# Interface substitutions in a two-helix minibinder against a hotdog-fold thioesterase

Target, phenylacetate pathway hotdog-fold thioesterase (possibly one domain of it): MSPISDQERAERSSEAMLKDDHTTKGMGMSIDAVGPGRATLSMVVRKDHLNGHGSCHGGAIFTLADSAFAFACNSHNTITVAQHCSVTFLAPGREGDRLTATAREVTLAGRSGVYDVSVTRQDGVTIAEFRGLSRTVSGTHFEEPAA

Starting minibinder, 76 residues: NKDDEPISLEELKQELKALAADIVLIKKETNEAIKAVEEGSEEKAKSHIDWLKTLVKVAEKRFKRIVRRFKKSLKQ

Modelled complex:
């Protein structure tokens, strides 16, 4: 039995992960909420996120979803990496839009996890649907308090 | 943005967009909680309600900050 709650574990794992996460910070993402198997991240579409057609680059949308997936799957304080990711782009994002990625844990099976991420625009339009398959590896983000 | 500083119109627009995004998520999660209750799944309903509590706290904090900073802008 652990002396910290699952919610506290998610929060402390998130803090540890964000410390040196240069991609999440560099893209202008904020971590709006974390919980066990859950994370919400958002970013405002900037000019340097645009593709040659003037809409938000699919790679930027993917990176936002991938970051939300990473915080969700690492929320249990077990170092966890992406094994497979797929994304379907459904609508464009435009400069100035706030895109929000909401990740939820679908299932855990041994060292594997399945996560779904929806990316939405501030008006409720779904921009992308993303599925991540995760795999736990050795180590933790922080030392658990002794029981 | 600092919680007690005046807010520019551009910043206000972005904060209102963020609040709009919060509301989208709250509505979606509320609907999932309703579905869980209709299905008779106490476990799923608890999970949705727990997450909804987190989402509402995020929105409440943002709204209070918007109001506070906007009031500062009106004093100038």
């Amino acid at each position: 039995m652990s002396p910290i709650s699952d919610q506290e574990r998610a929060e402390r794992s998130s803090e540890a992960m964000l410390k040196d996460d240069h991609t999440t910070k560099g893209m202008g993402m904020s971590i709006d909420a974390v919980g066990p198997g859950r994370a919400t991240l958002s970013m405002v579409v900037r000019k340097d996120h645009l593709n040659g057609h003037g809409s938000c680059h699919g790679g930027a949308i993917f990176t936002l979803a991938d970051s939300a997936f990473a915080f969700a799957c690492n929320s249990h304080n077990t170092i966890t990496v992406a094994q497979h990711c797929s994304v379907t782009f459904l609508a464009p994002g435009r400069e100035g839009d706030r895109l929000t990625a909401t990740a939820r844990e679908v299932t855990l099976a041994g060292r594997s996890g399945v996560y779904d991420v929806s990316v939405t625009r501030q008006d409720g339009v779904t921009i992308a649907e993303f599925r991540g398959l995760s795999r736990t590896v050795s180590g933790t983000h922080f030392e658990e308090p002794a029981a | 943005n600092k919680d007690d500083e005046p807010i520019s119109l551009e910043e206000l627009k972005q904060e209102l967009k963020a609040l709009a995004a919060d509301i989208v998520l709250i509505k979606k999660e509320t609907n999932e909680a309703i579905k869980a209750v209709e299905e008779g799944s106490e476990e799923k309903a608890k999970s949705h309600i727990d997450w909804l509590k987190t989402l509402v706290k995020v929105a409440e904090k943002r709204f209070k900050r918007i109001v506070r900073r906007f009031k500062k802008s009106l004093k100038q």

## The site and the starting interface

Structures and binding effects in this document are computational predictions, not measurements. Each variant is compared with the parent sequence, the running best at that point, which changes only when a variant is predicted to improve on it.

The target surface is mostly β-strand, with a loop at Gln122 to Thr126 along one side. It mixes three kinds of chemistry. Arg38, Arg98 and Arg104 make it strongly basic in places, with Asp32 as an acidic counterpoint. Thr40, Thr100, Thr102 and Thr120 form a patch that is polar but also offers methyl groups. Ala33, Val34 and Ala39 are small and nonpolar.

The binder covers this surface with two helices. On helix 1, Lys17 hydrogen-bonds to the backbone of target Gly96 and rests against Gln122, which Ala21 also meets. Ala18 lies on Arg98, Val24 on Gly124 and Leu25 on Thr100, while Glu29 forms a salt bridge with Arg38. On helix 2, Trp51 covers Ala33, Val34, Arg38 and Ala39. Arg62 sits near target Arg98, a pairing of two positive charges.

## Gln14→Met + Leu25→Phe

Both substitutions are on helix 1. In the parent sequence, Gln14 lightly touches target Val44 and Gly96, and Leu25 lies against Thr100. The variant exchanges a polar side chain for a nonpolar one and an aliphatic side chain for a larger aromatic one.

The pair is predicted to be strongly damaging, and the parent sequence stays. The model does not settle on a reliable placement, so no new contacts can be read. Phenylalanine may be too bulky for the threonine patch, but the two effects cannot be separated.

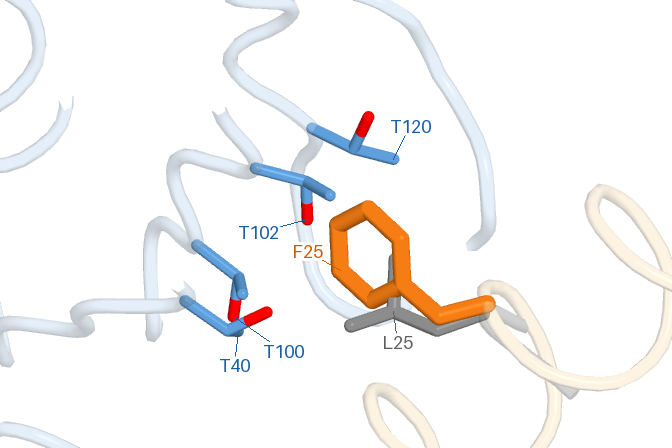
Leu25→Phe near target Thr40, Thr100, Thr102 and Thr120, with the old side chain in gray, the new one in orange and the target's residues in blue. Each close-up shows one of several predicted models, with close polar atoms joined by dashes; the text counts only contacts that most of the models share.

## Ala18→Gly + Ala20→Gln

These helix 1 positions face different parts of the target. Ala18 rests on Arg98, and Ala20 only grazes Gln122. One substitution removes a methyl group; the other adds a long polar side chain.

The variant is predicted to be advantageous and becomes the parent sequence. Gly18 keeps only a slight contact with Arg98, whereas Gln20 now lies firmly against Gln122. The likely gain is this polar match at position 20, though the substitutions are not tested apart.

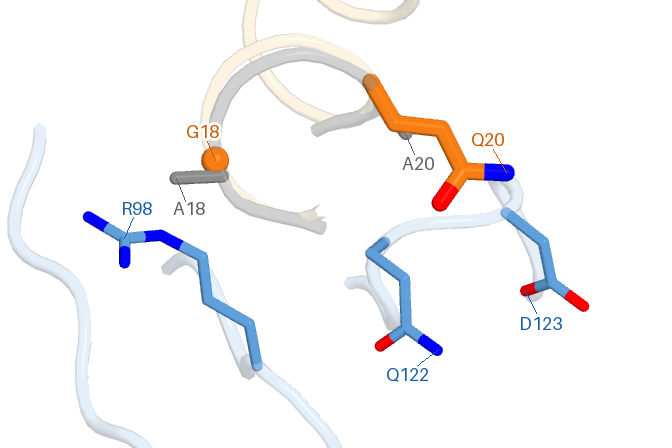
Ala20→Gln and Ala18→Gly near target Arg98, Gln122 and Asp123.

## Ala21→Glu + Glu29→Lys + Val58→Ile

Ala21 sits against target Gln122, Glu29 holds its salt bridge with Arg38, and Val58 on helix 2 lightly touches Asp32 and Ala33. The variant introduces a charge at 21, reverses one at 29 and enlarges the side chain at 58.

This combination is computed to be highly unfavorable, so the parent sequence is kept. The predicted placement is too uncertain to assign contacts. A plausible contributor is Lys29, whose positive charge would face Arg38.

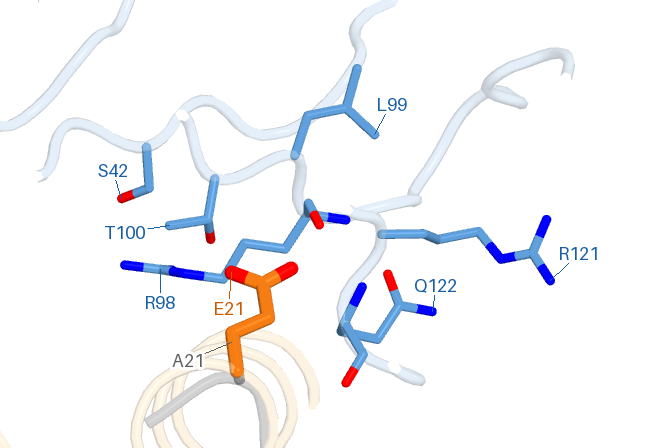
Ala21→Glu, laid onto the parent sequence's pose, near target Ser42, Arg98, Leu99, Thr100, Arg121 and Gln122.

## Gln20→Asn + Ala21→Gly

Gln20 and Ala21 are neighbors on helix 1, and both rest against target Gln122. Each becomes smaller here: asparagine keeps the amide on a shorter side chain, and glycine has no side chain beyond hydrogen.

The variant is predicted to be damaging, and the parent sequence does not change. Asn20 still lies against Gln122, but Gly21 scarcely reaches it. Val58 gains contact with Asp32. These mixed changes do not clearly explain the loss.

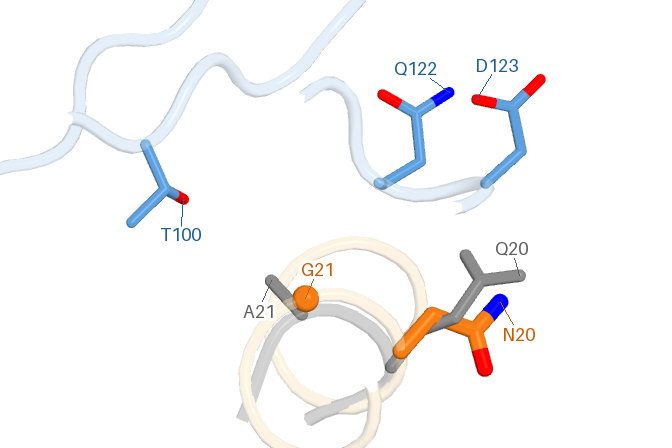
Ala21→Gly and Gln20→Asn near target Thr100, Gln122 and Asp123.

## Gln20→Leu + Arg62→Asp

Gln20 rests on target Gln122, while Arg62 on helix 2 remains close to the like-charged Arg98. The variant makes position 20 nonpolar and reverses the charge at 62.

Together the substitutions are computed to be unfavorable, leaving the parent sequence in place. Leu20 still covers Gln122, but Asp62 makes no lasting contact with the target. Leucine may suit the polar Gln122 less well than glutamine does; removing the repulsion at 62 brings no visible compensation.

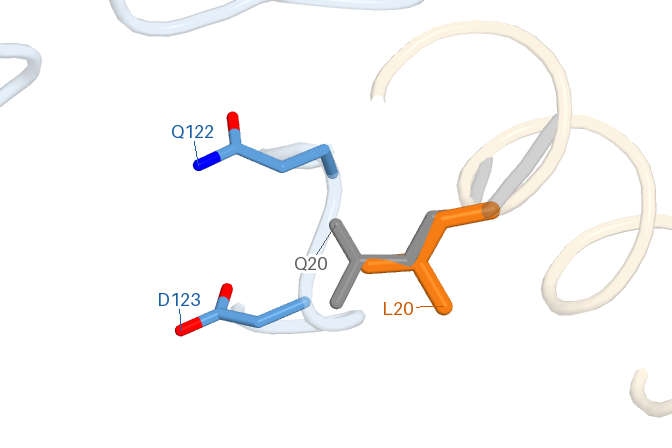
Gln20→Leu near target Gln122 and Asp123.

## Lys17→Arg + Leu25→Glu + Glu29→Lys

All three positions are on helix 1. Lys17 hydrogen-bonds to the backbone of target Gly96 and touches Gln122, Leu25 brushes Thr40, Thr100 and Thr102, and Glu29 pairs with Arg38. The variant preserves charge at 17, introduces it at 25 and reverses it at 29.

The outcome is predicted to be strongly damaging, and the parent sequence remains. With no dependable placement, the new contacts are unknown. Loss of the attraction between Glu29 and Arg38 is one likely cause, alongside a charge placed at formerly nonpolar position 25.

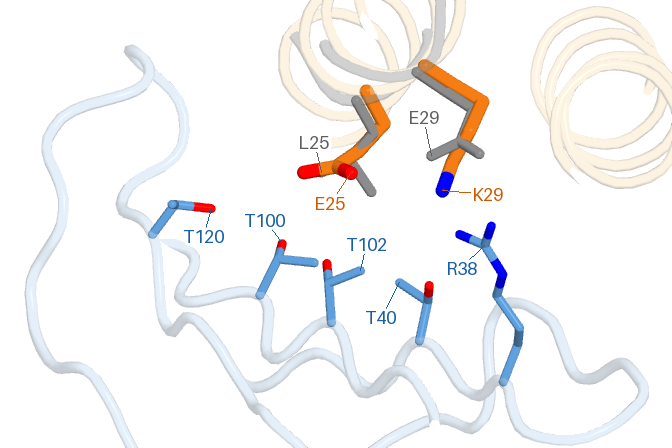
Leu25→Glu and Glu29→Lys, laid onto the parent sequence's pose, near target Arg38, Thr40, Thr100, Thr102 and Thr120.

## Val24→Met + Glu29→Arg

Val24 sits against target Gly124 in the loop, and Glu29 again pairs with Arg38. Methionine is longer and more flexible than valine; arginine reverses the charge at 29.

The variant is computed to be highly unfavorable and is not carried forward. Its pose is unreliable, so the fate of both contacts is unclear. Arg29 would probably repel Arg38, but the share due to Met24 is unknown.

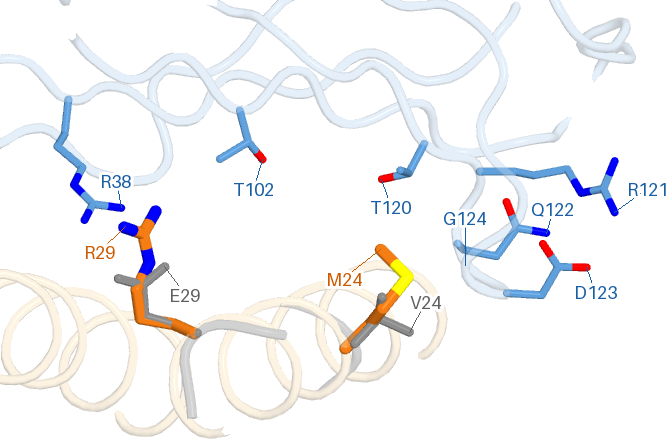
Val24→Met and Glu29→Arg, laid onto the parent sequence's pose, near target Arg38, Thr102, Thr120, Arg121, Gln122, Asp123 and Gly124.

## Glu29→Gln + Arg62→Tyr

Here Glu29, the partner of target Arg38, becomes neutral but stays polar and similar in size. Arg62, near Arg98, becomes an uncharged aromatic residue.

This pair is predicted to be strongly damaging, so the parent sequence still stands. The model offers no trustworthy arrangement for either new side chain. Glutamine cannot form a salt bridge, which may contribute, although Tyr62 could matter as well.

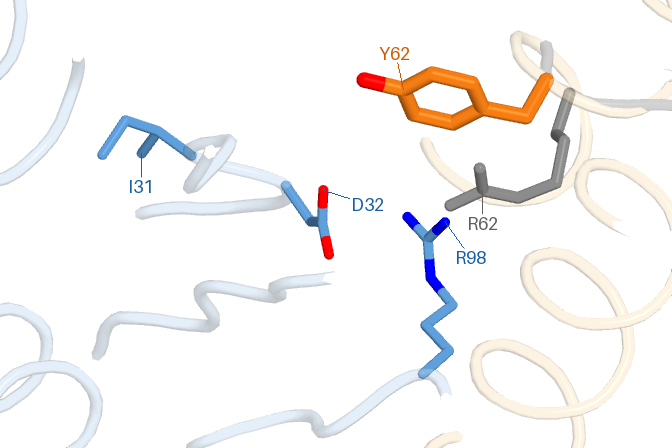
Arg62→Tyr, laid onto the parent sequence's pose, near target Ile31, Asp32 and Arg98.

## Ala21→Leu + Leu55→Thr

Ala21 lies against target Gln122, and Leu55 on helix 2 lightly touches Thr40. The variant places a larger nonpolar side chain on helix 1 and a smaller, more polar one on helix 2.

The combination is computed to be highly unfavorable, and the parent sequence is retained. No well-defined pose emerges from which to read contacts. Added bulk at 21 may be hard to accommodate, but Thr55 could be equally responsible.

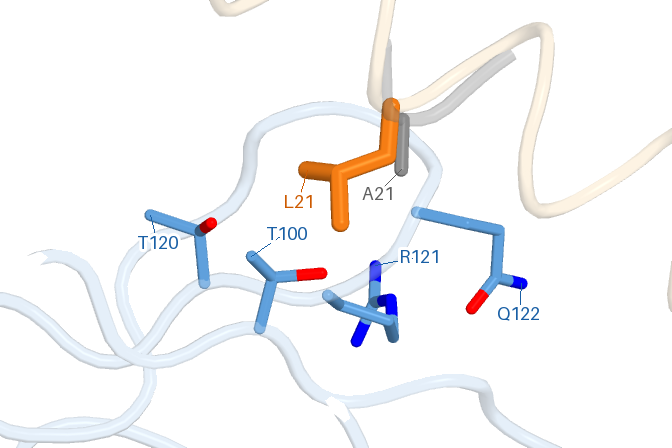
Ala21→Leu, laid onto the parent sequence's pose, near target Thr100, Thr120, Arg121 and Gln122.

## Lys28→Arg + His48→Glu

Lys28 on helix 1 makes slight contact with target Thr120 and Gly124; His48 on helix 2 barely meets Arg38. The first substitution preserves positive charge, and the second introduces a negative one.

The variant is predicted to be advantageous and replaces the parent sequence. Arg28 hydrogen-bonds to the backbone of Gly124 and to Thr126, while Glu48 forms salt bridges with Arg38 and Arg104. Elsewhere, Ser47 hydrogen-bonds to Arg38 and Trp51 settles on Ala39. Opposite charge at 48 is a likely source of benefit, though the contribution of Arg28 is not isolated.

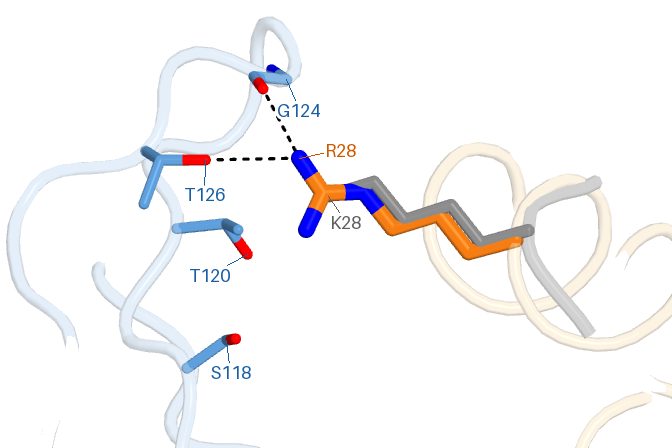
Lys28→Arg near target Ser118, Thr120, Gly124 and Thr126.

## Leu25→Ile + Val58→Thr + Lys61→Arg

Leu25 grazes target Thr40, Thr100, Thr102 and Thr120. Val58 lies against Asp32, and Lys61 has no lasting target contact. The variant changes the shape at 25, adds a hydroxyl at 58 and keeps the charge at 61.

These substitutions are together computed to be favorable, and they are carried forward in the new parent sequence. Ile25 sits more firmly on Thr100. Thr58 stays against Asp32 and hydrogen-bonds to its backbone, while Arg61 remains clear of the target. Arg62 gains a salt bridge with Asp32, and Trp51 reaches Thr40. Arg28 moves onto Thr120 but loses its hydrogen bond to Gly124. The added polar contact at Thr58 plausibly helps, but the gain cannot be divided among the three.

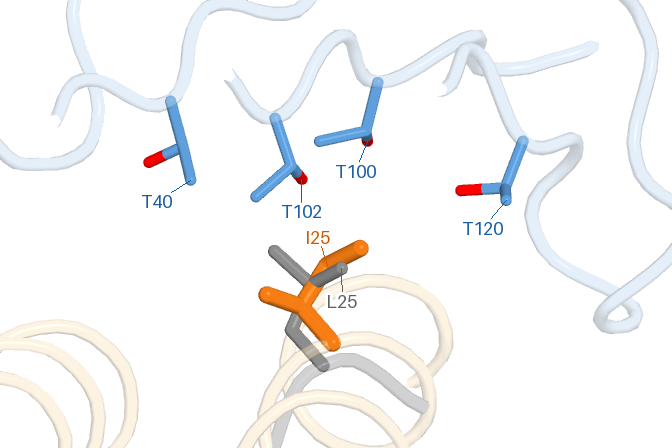
Leu25→Ile near target Thr40, Thr100, Thr102 and Thr120.

## Glu32→Leu + Leu55→Phe + Arg62→Met

Glu32 on helix 1 lightly touches target Arg104, and Leu55 does the same with Ala33 and Thr40. Arg62 pairs with Asp32 while remaining near Arg98. The variant removes charge at two positions and enlarges the nonpolar residue at 55.

The outcome is predicted to be strongly damaging, and the parent sequence stays. Phe55 does gain fuller contact with Ala33 and Thr40, but Leu32 adds nothing and Met62 loses the target altogether. The salt bridge between Glu29 and Arg38 also disappears, as do Trp51's contacts with Gly35 and Ala39. Lost charge pairing probably outweighs the extra aromatic contact.

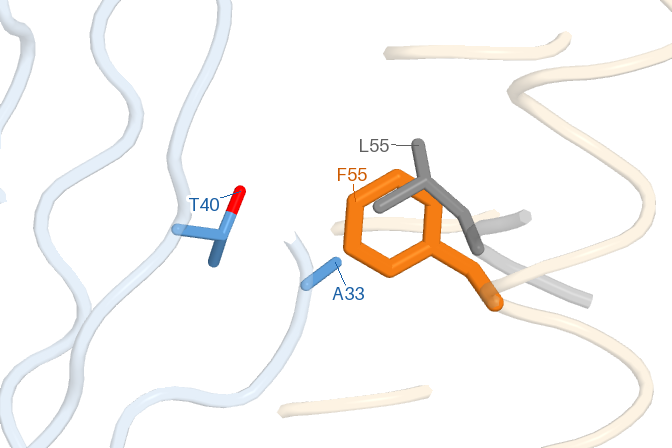
Leu55→Phe near target Ala33 and Thr40.

## Ile25→Gly + Leu55→Ser

Ile25 rests on target Thr100, and Leu55 lightly meets Ala33 and Thr40. Both nonpolar side chains are cut back, one to glycine and the other to a small polar residue.

This variant is computed to be highly unfavorable; the parent sequence is unchanged. Neither new residue keeps a lasting target contact. Arg28 leaves Thr120, Glu29 loses its salt bridge with Arg38, and Trp51 leaves Ala39. Removing nonpolar bulk at both positions likely weakens the predicted interface, without showing which matters more.

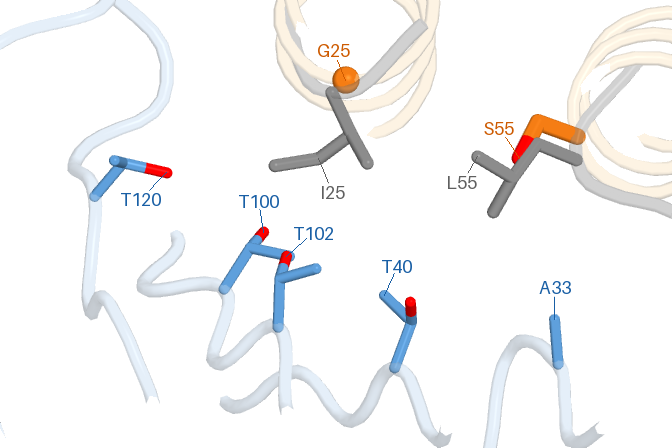
Ile25→Gly and Leu55→Ser near target Ala33, Thr40, Thr100, Thr102 and Thr120.

## Gln14→Asn + Ala21→Ser

Gln14 now lies against target Val44, and Ala21 against Gln122. Asparagine shortens the side chain at 14 but keeps its amide, while serine adds a hydroxyl at 21.

The pair is predicted to be tolerated, with essentially no net effect, so the parent sequence is kept. Asn14 stays on Val44, and its backbone hydrogen-bonds to Arg98. Ser21 makes only slight contact with Arg98, Thr100 and Gln122, while Lys17 comes to rest on Arg98. Contacts gained and lost may roughly balance.

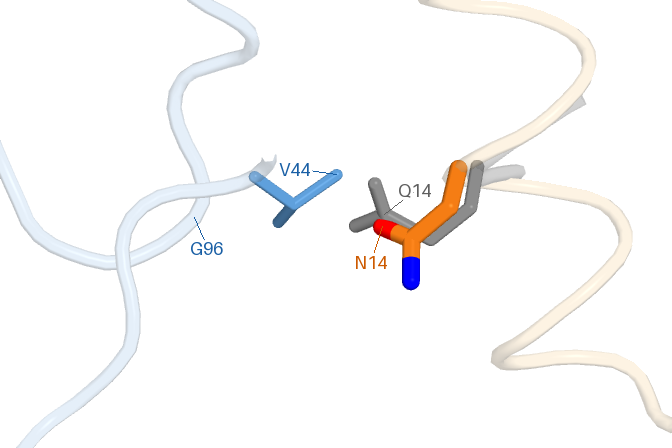
Gln14→Asn near target Val44 and Gly96.

## Ser8→Thr + Gln14→Asn

Ser8 sits in a binder loop without a lasting target contact; Gln14 rests on target Val44. Both substitutions preserve polarity, with a methyl group added at 8 and the side chain shortened at 14.

The variant is computed to be neutral, and the parent sequence remains. Thr8 is still away from the target. Asn14 keeps Val44 and again has a backbone hydrogen bond to Arg98. The conserved polar character and the absence of contact at 8 fit this small effect.

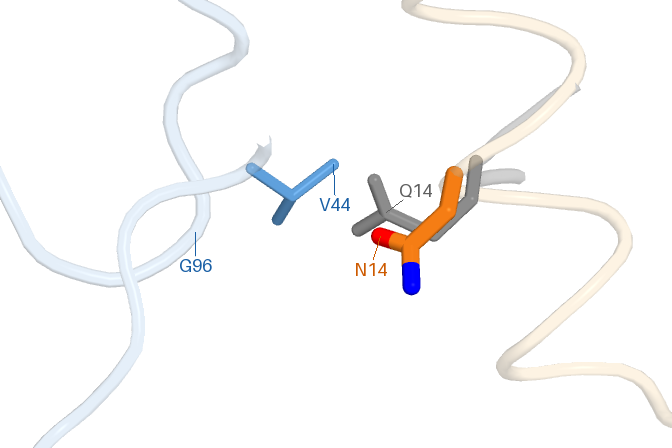
Gln14→Asn near target Val44 and Gly96.

## Gln14→Asn + Val24→Ile + Phe63→Ala

Gln14 contacts target Val44 and Val24 contacts Gly124, whereas Phe63 on helix 2 has no lasting target contact. The variant slightly enlarges residue 24 and removes the aromatic ring at 63.

Overall, the change is predicted to be tolerated without a clear gain, and the parent sequence is retained. Asn14 and Ile24 hold their positions, the former with a backbone hydrogen bond to Arg98; Ala63 remains off the target. Glu15 forms a salt bridge with Arg98, Lys17 rests on that same arginine, and Arg28 hydrogen-bonds to the backbone of Gly124. In exchange, Ala21 leaves Gln122 and Arg28 leaves Thr120. These opposing shifts may cancel.

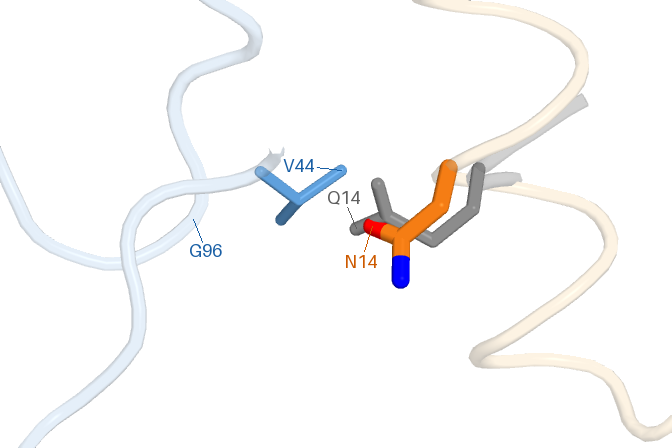
Gln14→Asn near target Val44 and Gly96.

## Gln20→Ala + Ile25→Leu + Arg28→Glu

Gln20 lies on target Gln122, Ile25 on Thr100 and Arg28 on Thr120. The variant shortens residue 20, restores leucine at 25 and reverses the charge at 28.

Together these substitutions are computed to be unfavorable, and the parent sequence stays. Ala20 barely reaches Gln122, Leu25 shifts to Thr40, and Glu28 has no lasting target contact. Reduced contact at 20 and 28 is a reasonable explanation, with no single residue identified as the cause.

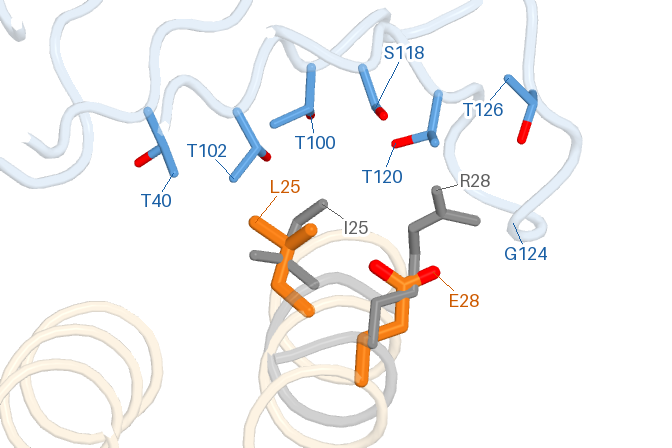
Ile25→Leu and Arg28→Glu near target Thr40, Thr100, Thr102, Ser118, Thr120, Gly124 and Thr126.

## Arg28→Ser + Glu29→Arg

Arg28 rests on target Thr120, and its neighbor Glu29 forms the salt bridge with Arg38. The variant replaces a long charged side chain with a short polar one and reverses the adjacent charge.

The pair is predicted to be damaging and is not carried forward. Ser28 has no lasting target contact, while Arg29 lies close to both Arg38 and Arg104. Repulsion among these positive charges probably contributes, together with the contact lost at 28.

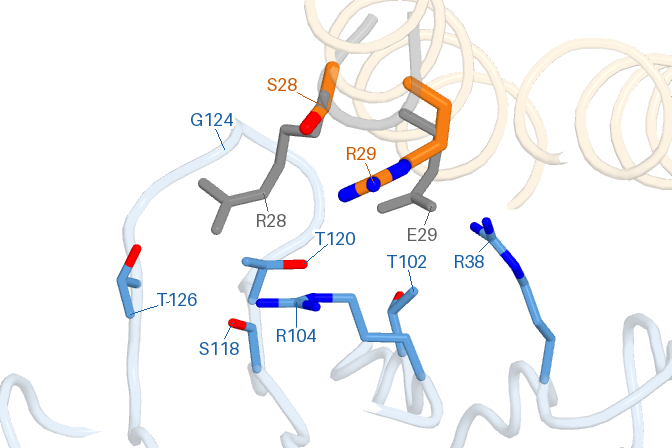
Glu29→Arg and Arg28→Ser near target Arg38, Thr102, Arg104, Ser118, Thr120, Gly124 and Thr126.

## The final sequence

The best sequence is the parent formed by Leu25→Ile + Val58→Thr + Lys61→Arg. Relative to the start, it also carries Ala18→Gly, Ala20→Gln, Lys28→Arg and His48→Glu. It is predicted to be a large improvement over the starting minibinder, with a confidently modelled interface.

Final minibinder: NKDDEPISLEELKQELKGLQADIVIIKRETNEAIKAVEEGSEEKAKSEIDWLKTLVKTAERRFKRIVRRFKKSLKQ

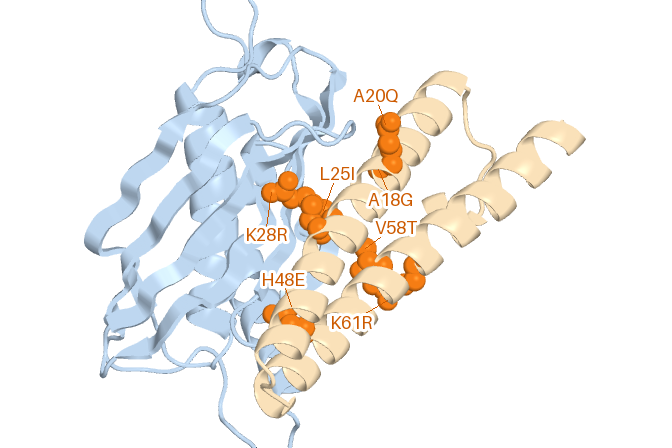
The whole final complex, with the target in pale blue, the binder in pale orange and the side chains that differ from the start shown as orange spheres.

## What this target wants from a binder

The predictions favor negative charge opposite target Arg38. Glu29 provides it, and every variant replacing this residue with lysine, arginine or glutamine is predicted to be worse, though always alongside another substitution. Glu48 adds a second acidic contact. Positive charge is best avoided here.

Near Asp32, the preference is for Thr58 and Arg62, which supply a hydrogen bond and a salt bridge. Arg62 also lies near Arg98, so its position is a compromise.

The center calls for nonpolar side chains of suitable shape. Trp51 spans the strands from Ala33 to Thr40, although it is never varied. Ile25 suits the threonine patch better than the alternatives tried, and Leu55 appears best left alone; neither position is tested by itself.

Along the Gln122 loop, the predictions favor Gln20 for polar contact, a small residue at 21 and a long, positively charged Arg28. Ala21 can become serine with little predicted effect, but leucine and glutamate appear only in strongly damaging combinations. Lys17 remains useful for its hydrogen bond to Gly96.

There is more freedom at 14, where asparagine is tolerated repeatedly, and at 24, where isoleucine is accepted. For further designs, the predictions favor keeping the acidic contacts and nonpolar center intact while exploring these more permissive positions.